# Reading a nanobody's interface with an ArsR-type protein

The nanobody covers two helices and their adjoining loops on an HTH arsR-type domain-containing protein from Actinomycetes, a surface where hydrophobic side chains lie among charged ones. All structures and binding changes here come from calculation, not experiment.

Target: MNSEELLALLSAVGHAQRLRVIGELADGRLYVSELARRLGMSRPLLYMHLDRLEKAGLVVGRLELSEDGKALKYFELAPFELKLNVATVLAALQEDRSGAAPSEETGDVGGAVEPPSAKGPNDPRGTRT

Starting nanobody: QVQLVESGGGSVQAGGSLRLSCAASGNTDSIEIMGWFRQAPGKEREGVAALLTDSGSTYYADSVKGRFTVSLDNAKNTVYLQMNSLKPEDTALYYCAAALRLGPPPPGKGDGMNYWGQGTQVTVSA

Backbone model:
Amino acid sequence: MNSEELLALLSAVGHAQRLRVIGELADGRLYVSELARRLGMSRPLLYMHLDRLEKAGLVVGRLELSEDGKALKYFELAPFELKLNVATVLAALQEDRSGAAPSEETGDVGGAVEPPSAKGPNDPRGTRT
Amino acid sequence: QVQLVESGGGSVQAGGSLRLSCAASGNTDSIEIMGWFRQAPGKEREGVAALLTDSGSTYYADSVKGRFTVSLDNAKNTVYLQMNSLKPEDTALYYCAAALRLGPPPPGKGDGMNYWGQGTQVTVSA
């Protein structure tokens, strides 16, 4: 996980109202109407918080057709776990460098062929910019 | 500290339009959400529209969707509410509000807004 992805996740959970949304969904899915009622939250604000949580992958919204043909939306938690410490931060910053050695290649007299990558067999570097 | 000042309220006949402005000043870089709320006489305050400052994404109450548009001018730190096809039911005191990215937790239930403007009156006559 790079620093951009870590910041997106931290930004999504870094609001008291979004923590309360997560708390209400802990015991199962809820329709938006029930979630708004439990939180005492206006629909525009609830949709905003849900959208931010969904974009971070913390909740999933689904549409359901009621018996009378109305579309009803409900949300449920997506599985997630965040372990946050110094090691997590350093790993994210190192991921931003995308396999380049921090020791800098400029001026090194090594002259050696590039060593084999120490990356795992499925390197996500495909989106490197 | 953030200060919010609304303007643009007034009287209009049903079917008319108004544009409200909310100028934000102070520590505006910390604002995550700008919102518009309204309170009619004898009713509780309700959320009308909200905007995320980082993406510009907008959200609306069902009662105003398609008629109202919220927008942000970052250069002026000003959020607008364009209100079209106004109805007598839209008569209310309109408030601008802001929520911080990492503000203190709000008490209990609610919309979680940290700062409120003084309000601007909108009156729609039949």

Residues are numbered sequentially along each chain and belong to the nanobody unless assigned to the target. Each mutant is built on, and compared with, the current lead, initially the starting nanobody.

## Mutant 1

Q: CDR2's Tyr59 lies against target Pro44, Tyr47, Met48 and Asp51, hydrogen-bonding to the last, while CDR3's Arg101 grazes target Gly14. What do Tyr59Ile and Arg101Gly do together?

A: They are predicted to impair binding severely. No reliable complex emerges, and neither edit can be blamed individually.

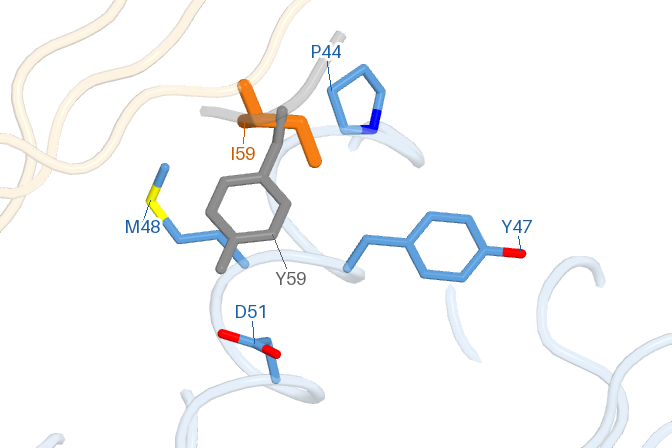
Tyr59Ile with target Pro44, Tyr47, Met48 and Asp51; in close-ups, old side chains are gray, new ones orange and target residues blue. In every panel, a dashed line is a polar contact in that particular model; the text counts only contacts that most of the models share.

## Mutant 2

Q: CDR3's Asp111 contacts target Met41, Ser42 and Leu45, with hydrogen bonds to that serine. What happens when Asp111Thr accompanies Arg101Ala?

A: Predicted binding is greatly reduced, with no dependable pose. Losing the carboxylate may matter, but so may losing the arginine.

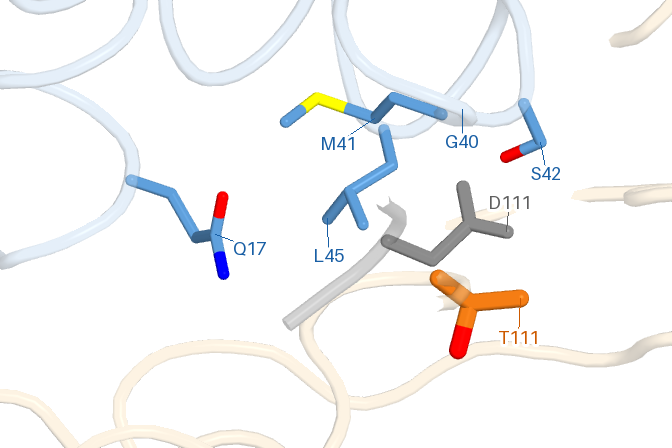
Asp111Thr with target Gln17, Gly40, Met41, Ser42 and Leu45.

## Mutant 3

Q: In CDR3, Ala99 has no lasting contact and Leu100 brushes target His15. How do Ala99Val and Leu100Met fare?

A: The pair is predicted to improve binding and becomes the current lead. Val99 lightly touches target His15, Leu45 and His49, and Met100 makes a backbone hydrogen bond to that His15. The nanobody shifts: Ala50 gains target Met48 and Met113 gains target Leu45, while Phe37 and Ala50 leave that leucine and Gly47 loses its bond to target Ser42. The new seating may explain the gain, which belongs to both edits jointly.

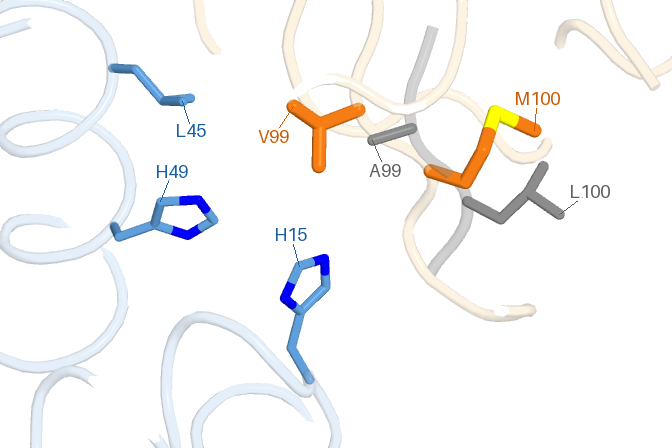
Ala99Val and Leu100Met with target His15, Leu45 and His49.

## Mutant 4

Q: Val99 skims target His15, Leu45 and His49, and CDR3's Asn114 has no steady partner. What about Val99Lys with Asn114Asp?

A: Predicted binding is essentially unchanged, so the lead stays. Lys99 grazes target His15 and Gln17, and Asp114 finds no partner. The pose moves, and Tyr59's renewed contacts with target Met48 and Asp51 may offset the lost salt bridges from Glu32 and Asp54.

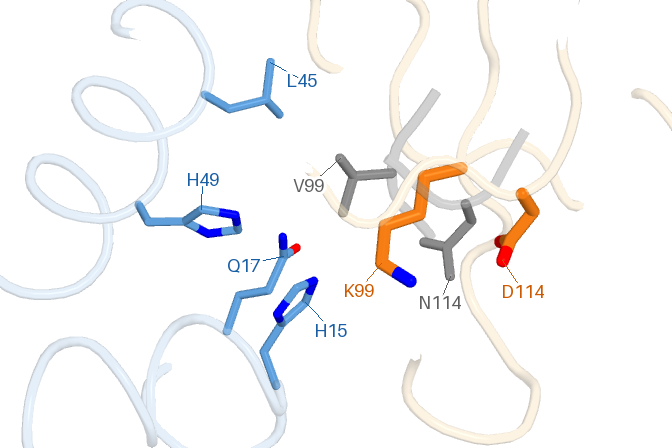
Val99Lys and Asn114Asp with target His15, Gln17, Leu45 and His49.

## Mutant 5

Q: CDR2's Ala50 sits against target Pro44 and Met48. What is the effect of Ala50Phe?

A: It is strongly disfavored by the calculation. The ring keeps both neighbors and adds target Leu45, but is probably too bulky for this spot.

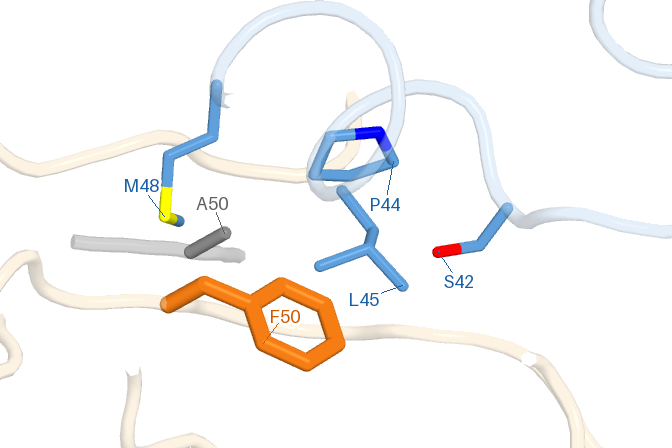
Ala50Phe with target Ser42, Pro44, Leu45 and Met48.

## Mutant 6

Q: Arg101 only brushes target Gly14 and His15. What does Arg101Leu do?

A: It is predicted to be highly deleterious, leaving no credible pose. Such faint contacts do not explain this. All three replacements of Arg101 lose the pose, so it may support the CDR3 loop's shape.

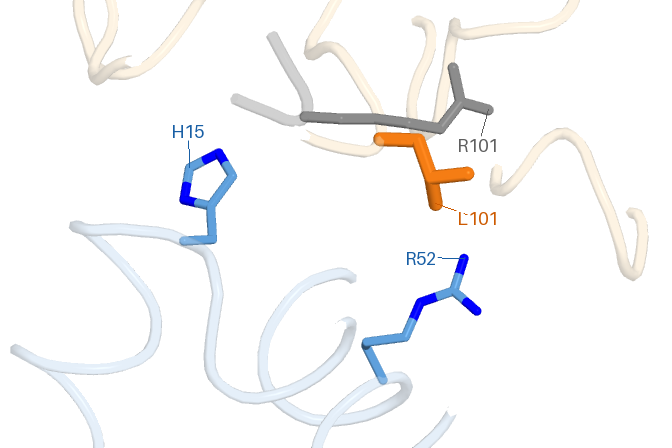
Arg101Leu with target His15 and Arg52.

## Mutant 7

Q: CDR2's Leu52 rests on target Met48 and Asp51. How does Leu52Phe compare?

A: It is far inferior by the score. Phe52 meets target Met48 and Arg52, and despite new contacts elsewhere, Ala50 loses target Pro44. The rigid ring may disturb the neighboring fit.

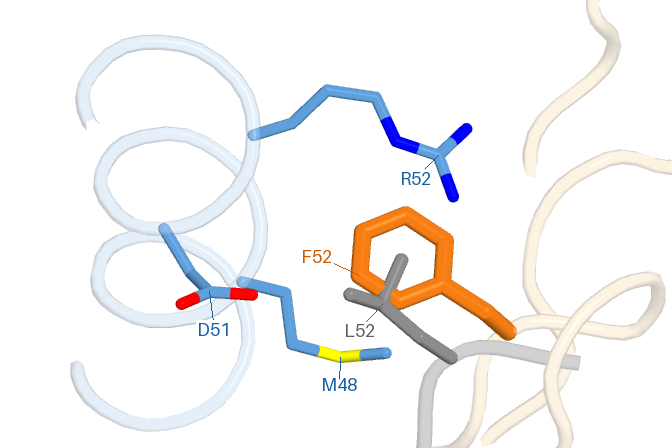
Leu52Phe with target Met48, Asp51 and Arg52.

## Mutant 8

Q: CDR2's Ser55 makes glancing contact with target Lys55. What follows from Ser55Asp?

A: Predicted binding is sharply reduced, and no trustworthy pose is found. An acid near a lysine looks attractive, and the contacts leave this result unexplained.

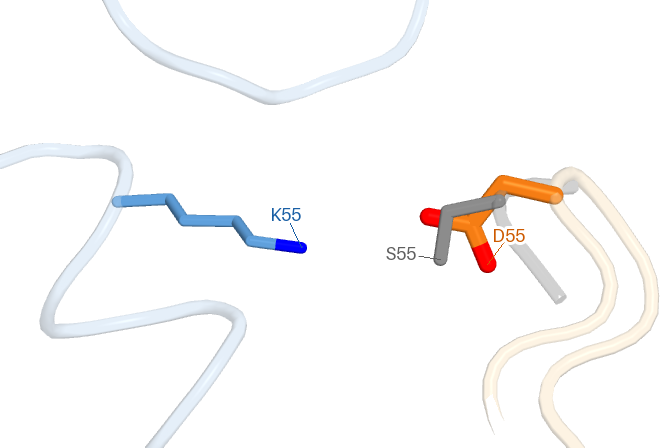
Ser55Asp with target Lys55.

## Mutant 9

Q: CDR1's Ile33 nestles against target Leu45 and Met48. What does Ile33Thr do?

A: The edit is predicted to impair binding greatly, with no convincing complex. Smaller, polar threonine probably covers these hydrophobic residues poorly.

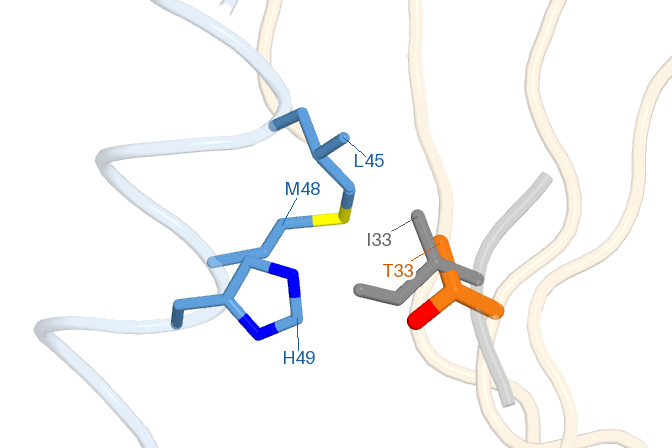
Ile33Thr with target Leu45, Met48 and His49.

## Mutant 10

Q: Tyr59 now contacts target Pro44 and Tyr47. How does Tyr59His fare?

A: It is favored by the calculation and becomes the current lead. His59 keeps both contacts, while Arg101 comes near the like-charged target Arg52. A smaller polar side chain may fit more easily, though the contacts offer no clear reason.

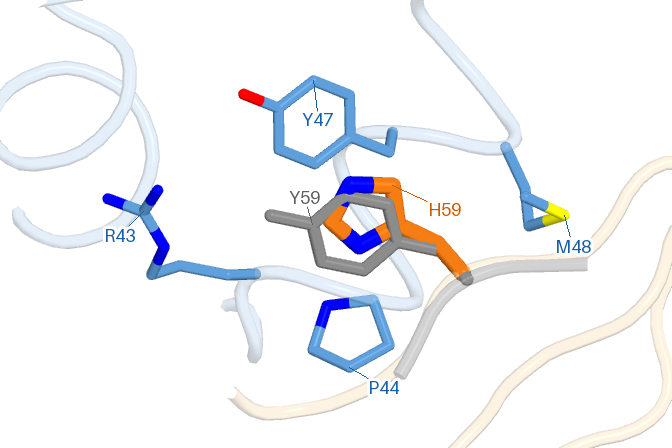
Tyr59His with target Arg43, Pro44, Tyr47 and Met48.

## Mutant 11

Q: CDR1's Glu32 forms salt bridges with target Arg18 and Arg52, also lying against the latter, and CDR3's Pro106 rests on target Gln17. What do Glu32Asp and Pro106Ile do?

A: Together they are predicted to be strongly deleterious. Asp32 keeps both bridges but loses the packing, and Ile106 merely grazes target Gln17 and Arg20. Either the shorter acid or a looser loop could be responsible.

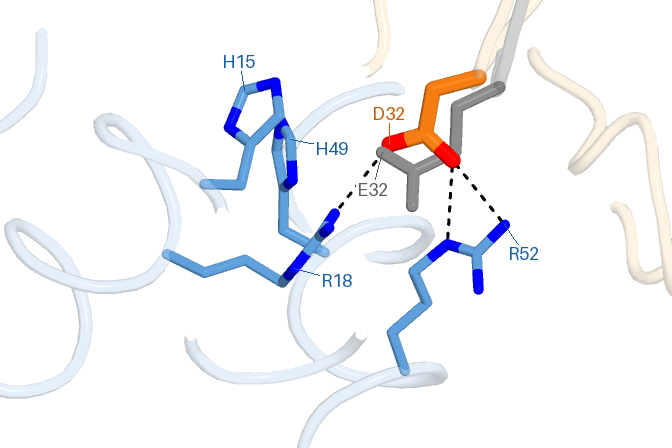
Glu32Asp with target His15, Arg18, His49 and Arg52.

## Mutant 12

Q: Val99 lightly touches target His15, Leu45 and His49. What is the result of Val99Trp?

A: Predicted binding is much reduced. Trp99 presses on target Leu45, but hydrogen bonds vanish between Met100 and target His15 and between Ser57 and target Lys55. The broad ring probably crowds a space that flexible lysine could accommodate itself to.

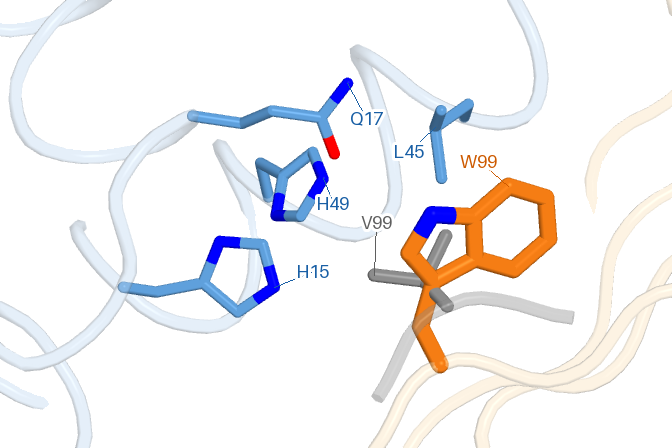
Val99Trp with target His15, Gln17, Leu45 and His49.

## Mutant 13

Q: His59 lies against target Pro44 and Tyr47. What about His59Asp?

A: This is predicted to be neutral, and His59 stays. Asp59 keeps both contacts, suggesting that a ring is unnecessary. Elsewhere, Asp62 forms a salt bridge with target Arg43 and Pro105 meets target Ala16, without net benefit.

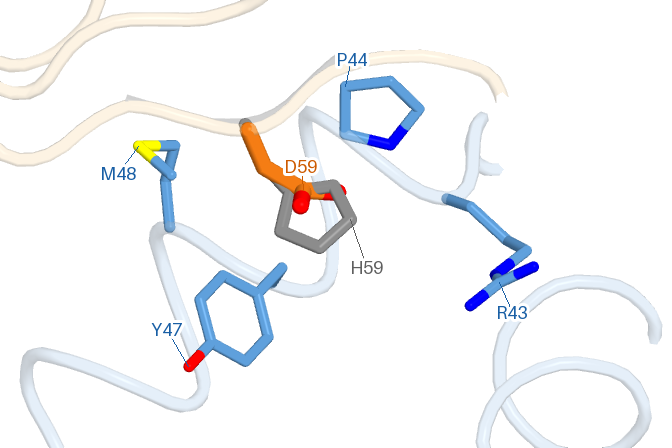
His59Asp with target Arg43, Pro44, Tyr47 and Met48.

## Mutant 14

Q: CDR2's Ser57 hydrogen-bonds to target Lys55. What does Ser57Phe do?

A: It is predicted to be beneficial and joins the current lead. Phe57 lies across target Met48 and Asp51. Covering more of the methionine probably outweighs the lost hydrogen bond.

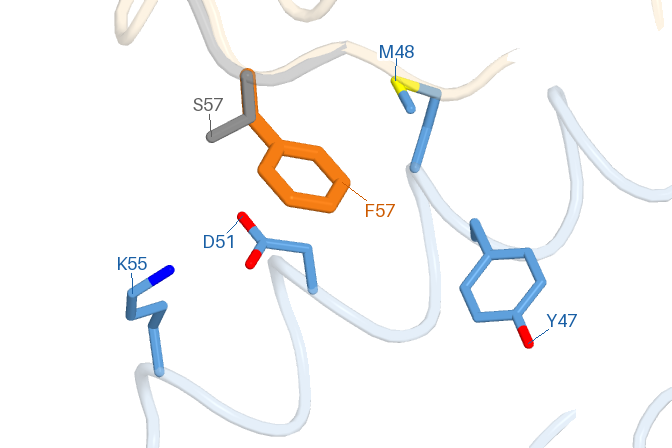
Ser57Phe with target Tyr47, Met48, Asp51 and Lys55.

## Mutant 15

Q: CDR3's Gly112 skims target Gln17 and Leu45. How does Gly112Pro compare?

A: The score is about level, so Gly112 remains. Pro112 settles against target Leu45 while Pro106 loses target Gln17, possibly an even trade.

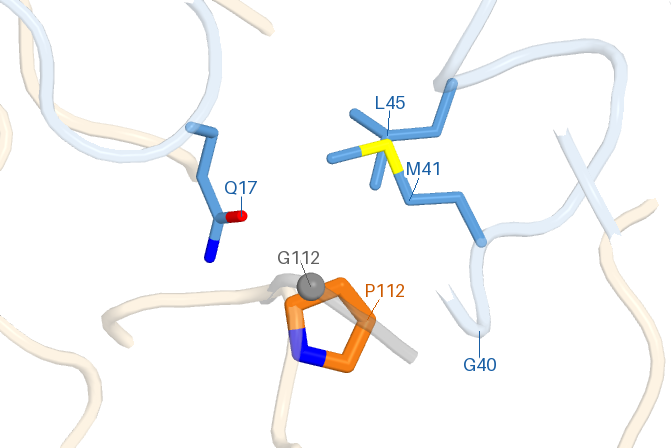
Gly112Pro with target Gln17, Gly40, Met41 and Leu45.

## Mutant 16

Q: CDR3's Leu102 grazes target Gly14. What follows from Leu102Tyr?

A: Predicted binding is about the same, and Leu102 is kept. Leu52 gains target Arg52, but Tyr102 has no lasting contact, suggesting a peripheral position.

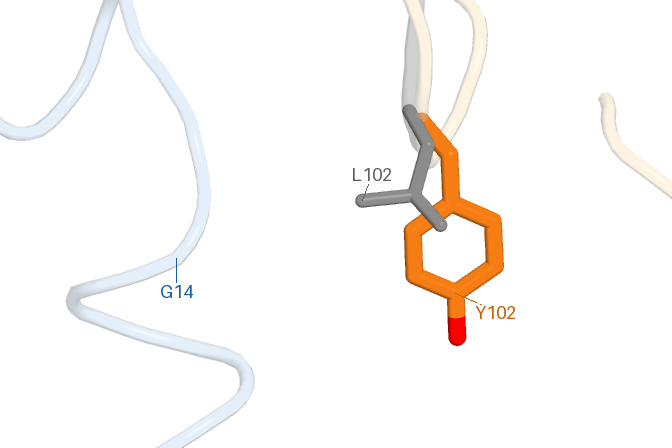
Leu102Tyr with target Gly14.

## What the target wants

The best design combines Ala99Val, Leu100Met, Tyr59His and Ser57Phe. It is far superior to the start by the score, with a confidently modelled interface.

Final nanobody: QVQLVESGGGSVQAGGSLRLSCAASGNTDSIEIMGWFRQAPGKEREGVAALLTDSGFTHYADSVKGRFTVSLDNAKNTVYLQMNSLKPEDTALYYCAAVMRLGPPPPGKGDGMNYWGQGTQVTVSA

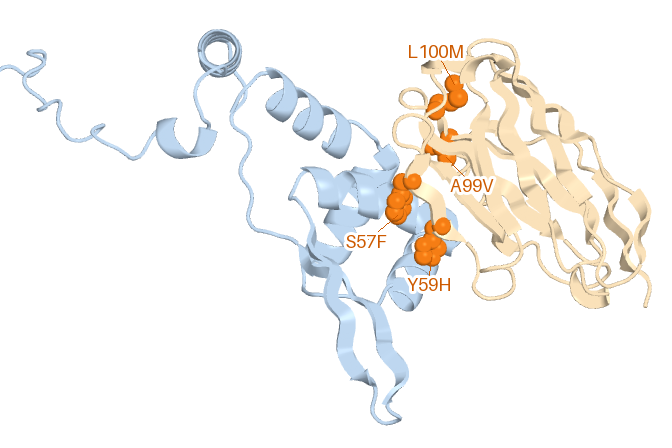
The final complex, with the target pale blue, the nanobody pale orange and side chains that differ from the start as orange spheres.

The predictions favor well-fitted hydrophobic cover over target Pro44, Leu45 and Met48, supplied by Ile33, a small Ala50, Leu52, an aromatic Phe57 and Met113. Beside target Pro44 and Tyr47, position 59 does well with histidine or aspartate. Acidic Glu32 pairs with target Arg18 and Arg52, and Asp54 also meets that Arg52. In CDR3, the favored Val99 and Met100 pair brings a backbone bond to target His15, while Pro105 and Pro106 cover target Ala16 and Gln17.

The calculations argue against large rings at 50, 52 and 99, threonine at 33, aspartate at 55, and replacing Arg101, however light its contacts appear.